The target is a DUF6678 family protein from Dickeya.

Target sequence: MNNTKWNEIRQVMVNMPSPPLWKTTALNGYESAPDGEWFYHFNEGGYSDIQYLDVLTNSPEQHAVIGKILSAIHLPGVETPTGYRIFGYADSASSISYL

Starting antibody Fv, with heavy (HC) and light (LC) chains each numbered sequentially: VH: QVQLTESGPGLVAPSQSLSITCTVSGFSLTYYDVHWVRQPPGKGLEWLVVIQNDGKKYYNSALKSRLSISKDNSKSQVFLKMNSLQTDDTAMYYCARLSSGYYWGQGTTLTVSS VL: DIELTQSPATLSVTPGDSVSLSCRASQSFEEMFHWYQQKSHESPRLLIKYASRLESGIPSRFSGSGSGTDFTLSINSVETEDFGMYFCQQDDLYLITFGGGTKLEIK

All structures and binding effects described here were computed rather than measured.

The mutation HC S99F, in CDR-H3, made the binder superior to the starting design in predicted binding. Ser99 had hydrogen-bonded to target Glu37 and packed against target Tyr40. Phenylalanine gave up the bond but kept the packing, while HC Ser100 settled against Glu37. An aromatic surface beside Tyr40 was apparently worth more than the polar contact, and Phe99 was carried forward.

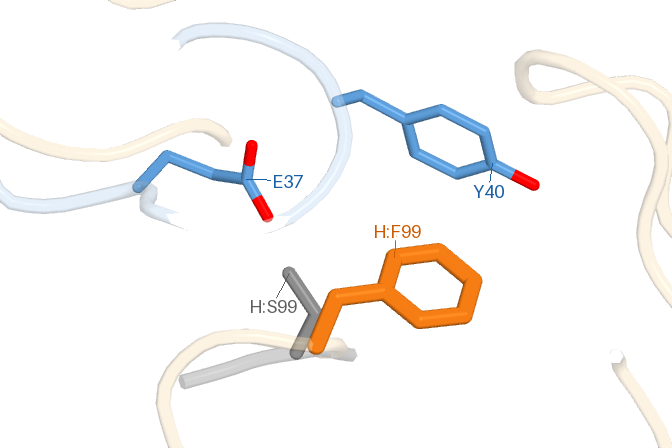
HC S99F near target Glu37 and Tyr40, with the old side chain gray, the new one orange and target residues blue. Throughout, dashed lines are the polar contacts of just the one model drawn; the discussion ignores those that don't recur across predictions.

Consider HC N53D + LC Y94W. Relative to the best design so far, predicted affinity was sharply lowered, and no reliable pose emerged. HC Asn53 had hydrogen-bonded to target Asp35, which an aspartate would be expected to repel. LC Tyr94 had packed against target Tyr40 and bonded to His41. Either replacement could have been responsible.

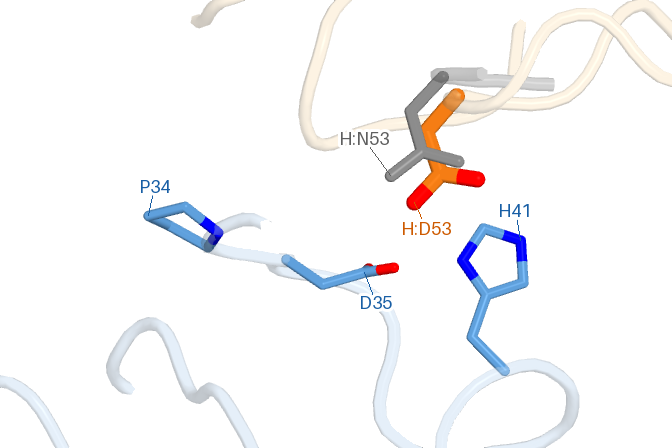
HC N53D, overlaid on the earlier design's pose, with target Pro34, Asp35 and His41.

Per the model, binding after LC L93D moved neither up nor down appreciably. Leu93, in CDR-L3, had packed against target Tyr40 and hydrogen-bonded to it through the backbone, whereas aspartate only grazed it. Those contacts seemed dispensable, but with nothing gained, leucine stayed.

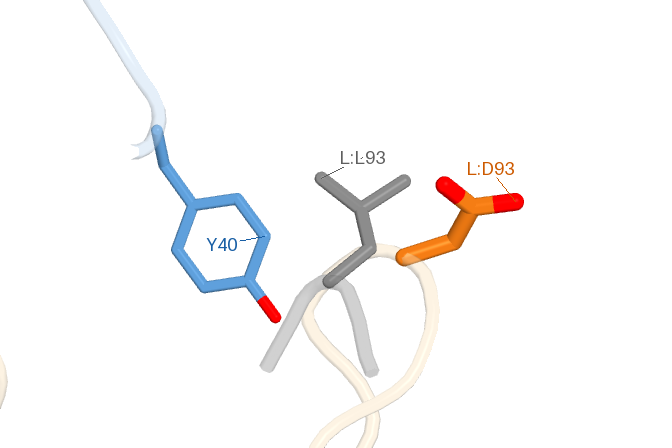
LC L93D beside target Tyr40.

The HC Y32T variant's computed affinity was far lower than that of the best design so far. Tyr32, in CDR-H1, had lain against target Gly36, and with threonine the complex could not be modelled confidently. Glycine leaves the backbone exposed to a flat ring, and a short, branched side chain probably could not cover it.

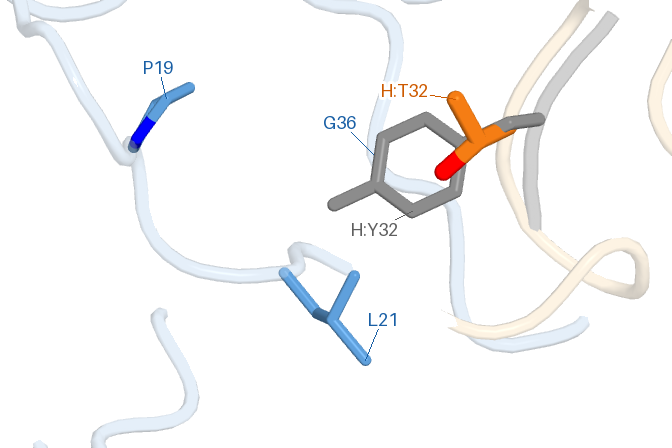
HC Y32T with target Pro19, Leu21 and Gly36.

With HC S100H + LC D92N, affinity was predicted to decrease steeply, and no dependable pose was found. HC Ser100 had fitted against target Glu37, while LC Asp92 had scarcely reached target Tyr40. Crowding by the larger histidine was plausible, although neither mutation was tested alone.

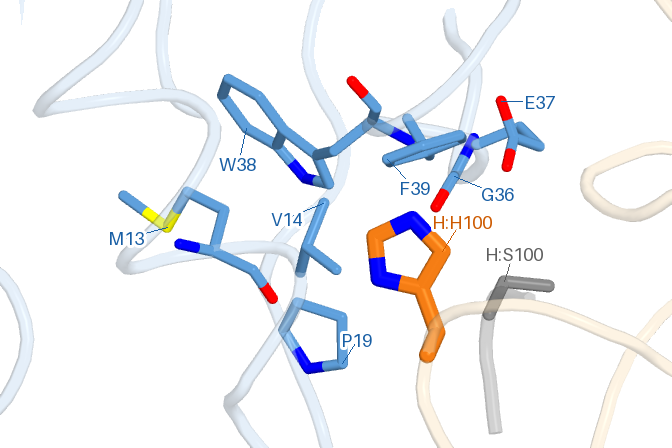
HC S100H among target Met13, Val14, Pro19, Gly36, Glu37, Trp38 and Phe39.

In terms of modelled binding, LC Y50F + LC R53K made the binder superior to the best design so far. Within CDR-L2, Phe50 packed against target Val14 and Phe39 just as tyrosine had. Lys53 lost arginine's hydrogen bond to target Asn15 and hardly met that residue. Removing a hydroxyl may have suited the hydrophobic patch, but the gain belonged to the pair, and both were kept.

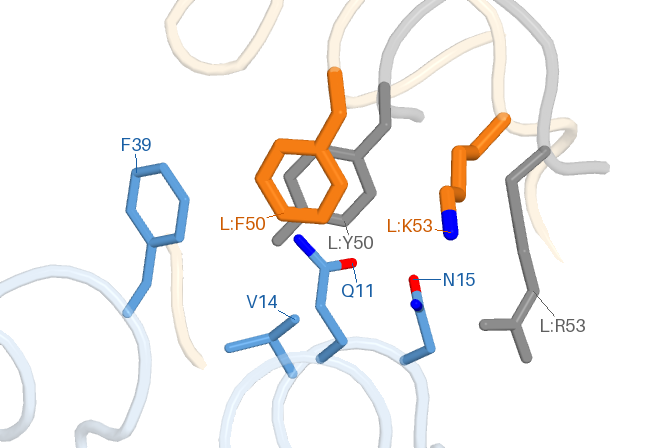
LC Y50F + LC R53K with target Gln11, Val14, Asn15 and Phe39.

Next came the reversions HC F99S + LC K53R, which greatly lowered predicted affinity. Hydrogen bonds returned from HC Ser99 to target Glu37 and from LC Arg53 to target Asn15. However, the packing of Phe99 on target Phe39 disappeared, and HC Asp33 lay near the like-charged Glu37. As the first variant had suggested, aromatic packing here seemed to outweigh hydrogen bonding.

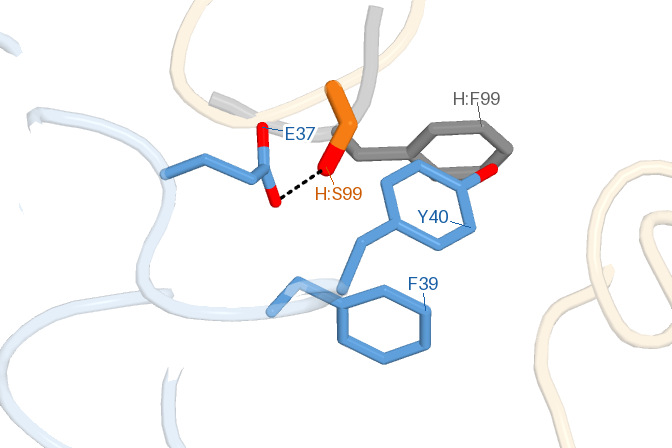
HC F99S with target Glu37, Phe39 and Tyr40.

After LC F50Y + LC L93D, computed binding moved downward. Tyr50 still packed on target Val14 and Phe39, but Asp93 largely withdrew from target Tyr40, and LC Lys49 lost its packing on target Asn15. Because L93D had been neutral in an earlier background, suspicion fell on the restored hydroxyl at position 50.

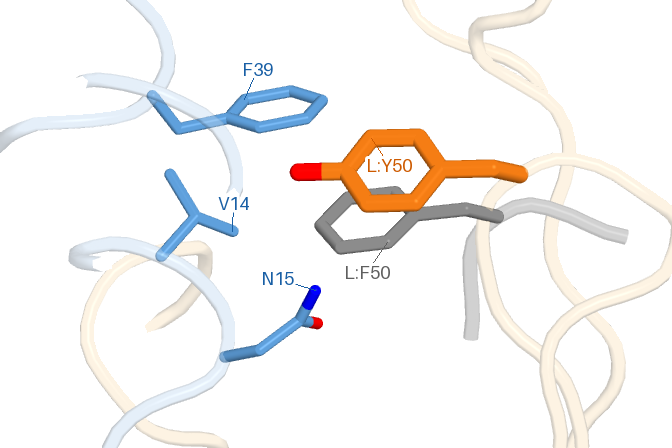
LC F50Y with target Val14, Asn15 and Phe39.

For HC Y32H + LC K49T, modelled affinity was lower than that of the best design so far. HC His32 preserved a ring against target Gly36, but threonine at LC framework position 49 barely reached target Asn15, where lysine had packed. LC Met32 also lost contact with target Tyr40, and HC Asp33 approached target Glu37. New contacts from HC Gln52 and Phe99 evidently did not compensate.

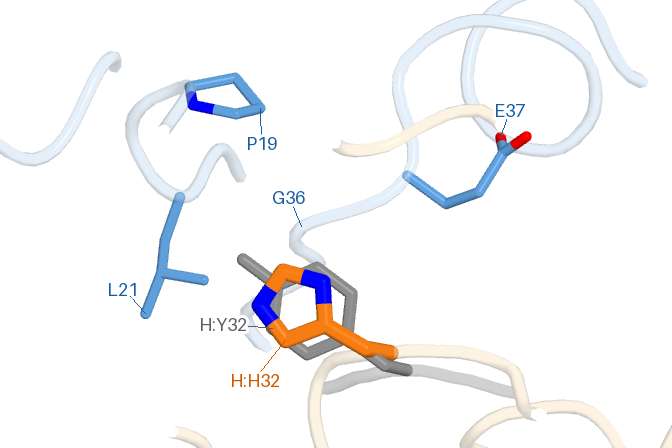
HC Y32H with target Pro19, Leu21, Gly36 and Glu37.

With LC F50W + LC Y94N, affinity was expected to decrease. Trp50 added target Asn15 to its contacts with Val14 and Phe39, while LC Lys49 lost its own contact there. Tyr94 had packed on target Tyr40 and His41 and hydrogen-bonded to Glu44, but asparagine merely brushed Tyr40. Losing that ring could well have outweighed anything tryptophan offered.

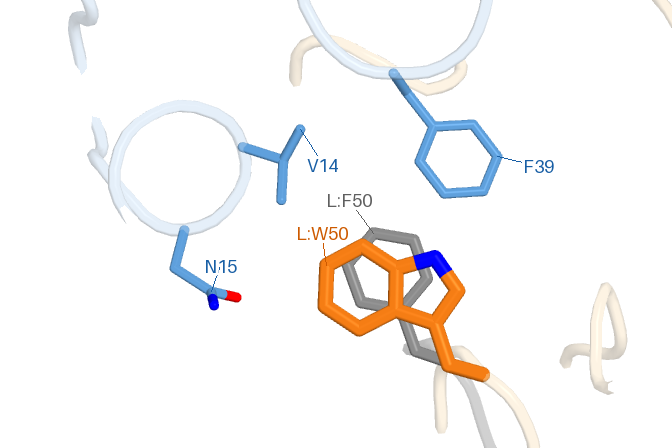
LC F50W with target Val14, Asn15 and Phe39.

HC N53L + LC K53Y made the binder far inferior in predicted binding and left its pose uncertain. Leucine could not reproduce the hydrogen bond from HC Asn53 to target Asp35, while tyrosine added bulk where LC Lys53 had only skimmed target Asn15. Both replacements of Asn53 had now accompanied large losses, hinting at a need for a neutral hydrogen-bond donor, though neither was isolated.

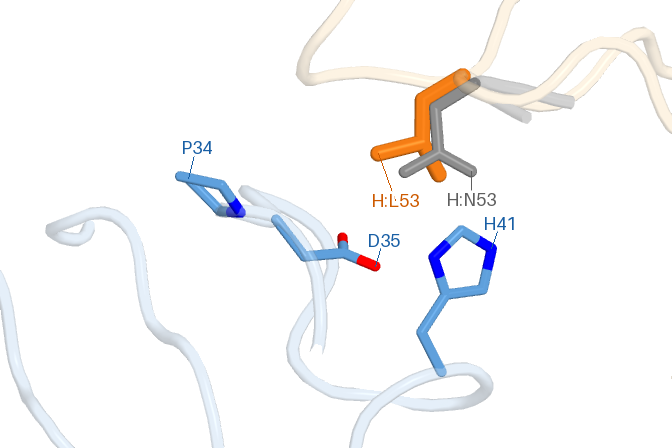
HC N53L with target Pro34, Asp35 and His41.

In the case of HC D33L + LC E31K, computed affinity was markedly lowered, again without a trustworthy pose. Leucine removed the side chain through which HC Asp33 had bonded to target His41. LC Glu31 had only slight contact with target Phe39, but in the starting design it had formed a salt bridge with target Arg10, so a positive charge might also have been unwelcome.

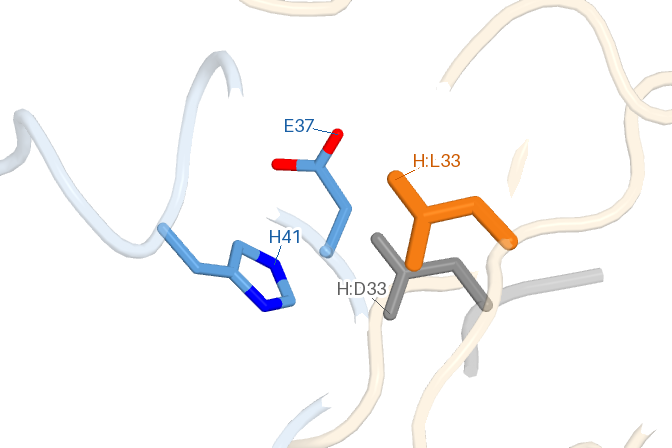
HC D33L with target Glu37 and His41.

According to the model, binding after LC E31Y + LC M32W moved far downward. In CDR-L1, Tyr31 exchanged a marginal contact with target Phe39 for no stable contact at all. Met32 had packed on both target Phe39 and Tyr40, whereas tryptophan retained only Phe39. Flexible methionine perhaps fitted these neighboring rings better than a rigid indole.

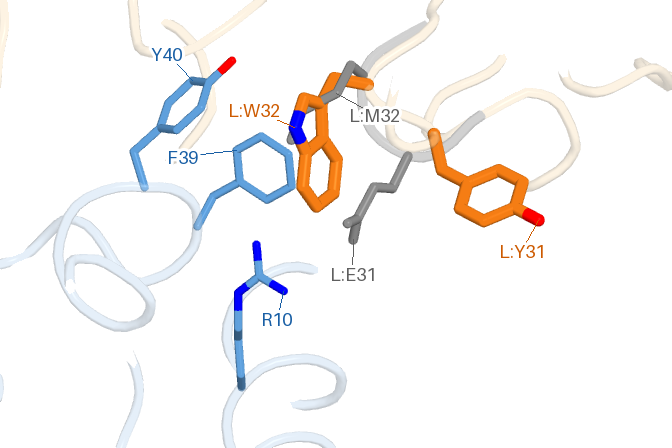
LC E31Y + LC M32W with target Arg10, Phe39 and Tyr40.

The LC D91S + LC L93I variant's predicted affinity was higher than that of the best design so far. Ser91 kept aspartate's packing and hydrogen bonding with target Tyr40 and added a backbone hydrogen bond, while Ile93 gave up most of leucine's contact with that residue. Elsewhere, HC Tyr32 gained target Leu21 and HC Phe99 lost target Phe39. A small, uncharged residue may have seated Tyr40 better, although the mutations were not separated. Both were carried forward.

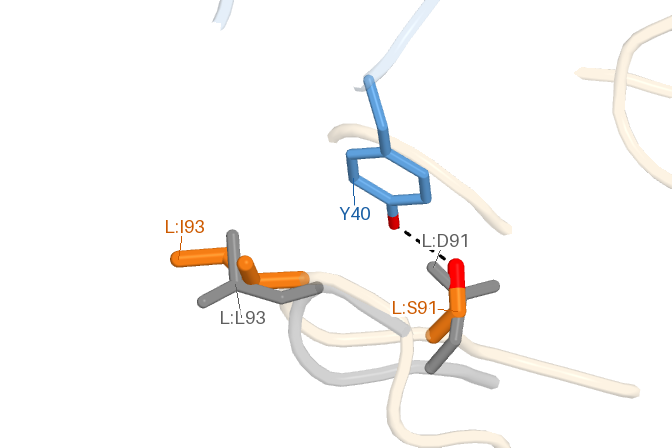
LC D91S + LC L93I beside target Tyr40.

With HC D33H, affinity was predicted to fall substantially. Histidine bonded to target Asp35 and packed on Glu37 and His41, but aspartate's hydrogen bond to His41 vanished, as did the packing of LC Tyr94 on that residue. This single mutation suggested that the Asp33–His41 pairing mattered more than additional contacts.

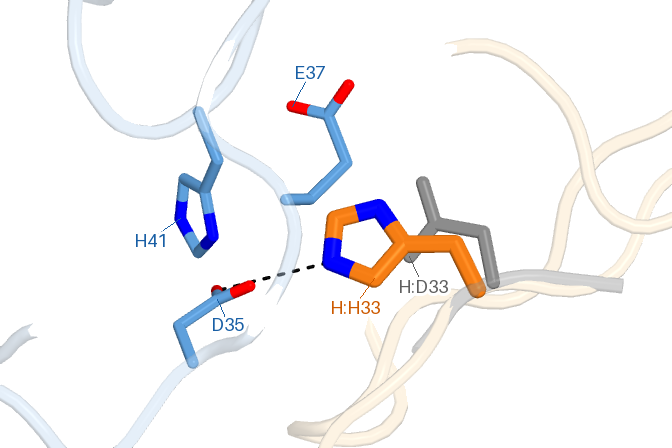
HC D33H with target Asp35, Glu37 and His41.

In modelled binding, HC Q52H + LC K49S left the binder far inferior to the best design so far. HC His52 kept glutamine's hydrogen bond to target His41 and added packing, while LC Ser49 replaced lysine's packing on target Asn15 with a hydrogen bond. LC Tyr94 lost His41, and HC Asp33 lay close to target Glu37, but the contacts did not readily explain so large a loss.

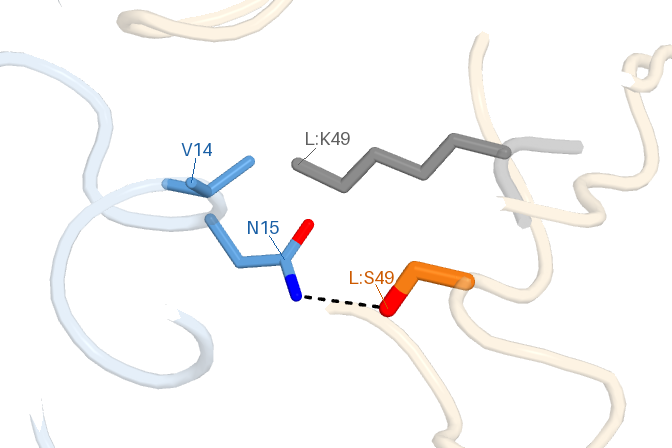
LC K49S with target Val14 and Asn15.

Consider HC F99W + LC K49L. Here predicted affinity was lowered. HC Trp99 packed on target Glu37 as well as Tyr40, while LC Leu49 nearly lost the contact lysine had made with target Asn15. LC Tyr94 no longer packed on target Tyr40 or His41, so the larger ring may have disturbed the neighboring fit, though either mutation could have contributed.

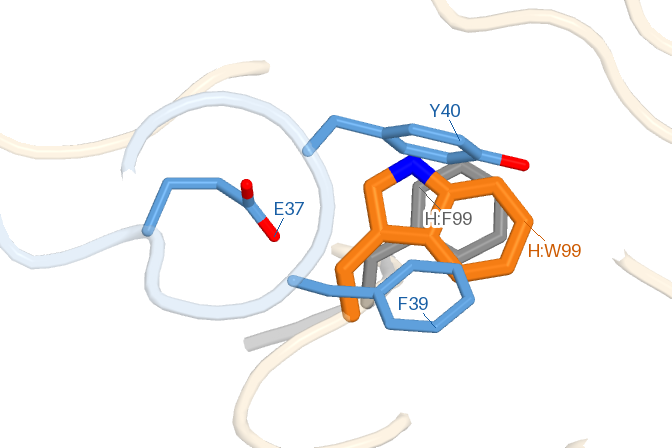
HC F99W with target Glu37, Phe39 and Tyr40.

The best design overall carried HC S99F + LC Y50F + LC R53K + LC D91S + LC L93I. It was predicted to bind far better than the starting design, with moderate confidence in the modelled interface.

Final sequence: VH: QVQLTESGPGLVAPSQSLSITCTVSGFSLTYYDVHWVRQPPGKGLEWLVVIQNDGKKYYNSALKSRLSISKDNSKSQVFLKMNSLQTDDTAMYYCARLFSGYYWGQGTTLTVSS VL: DIELTQSPATLSVTPGDSVSLSCRASQSFEEMFHWYQQKSHESPRLLIKFASKLESGIPSRFSGSGSGTDFTLSINSVETEDFGMYFCQQSDIYLITFGGGTKLEIK

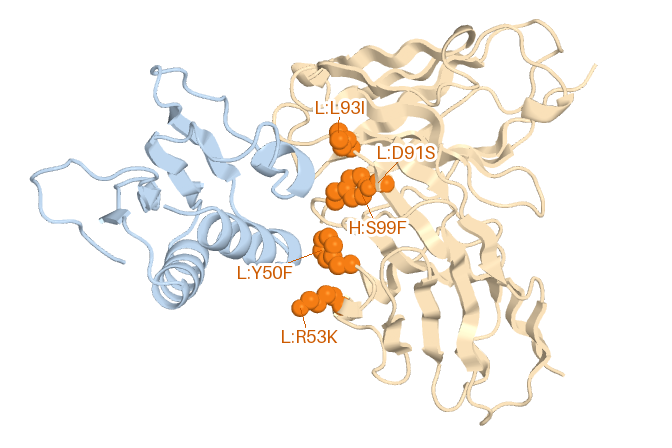
The final complex, with the target pale blue, the binder pale orange and side chains differing from the start as orange spheres.

The predictions favored a binder that enclosed target Phe39 and Tyr40 with mostly hydrophobic side chains: phenylalanine at HC 99 and LC 50, methionine at LC 32 and tyrosine at LC 94, with a small hydrogen-bonding serine at LC 91. They also favored an aromatic ring at HC 32 over target Gly36, alongside HC Tyr31 on target Leu21 and Pro34.

The polar part of the site appeared to need specific partners: HC Asp33 and Gln52 for target His41, HC Asn53 for target Asp35, and the long LC Lys49 for target Asn15. HC Lys56 added a salt bridge to target Glu44. The clearest changes to avoid, each tested alone, were threonine at HC 32 and histidine at HC 33. Paired mutations also cautioned against tryptophan around target Phe39 and Tyr40, bulk at HC 100 and a negative charge facing target Asp35.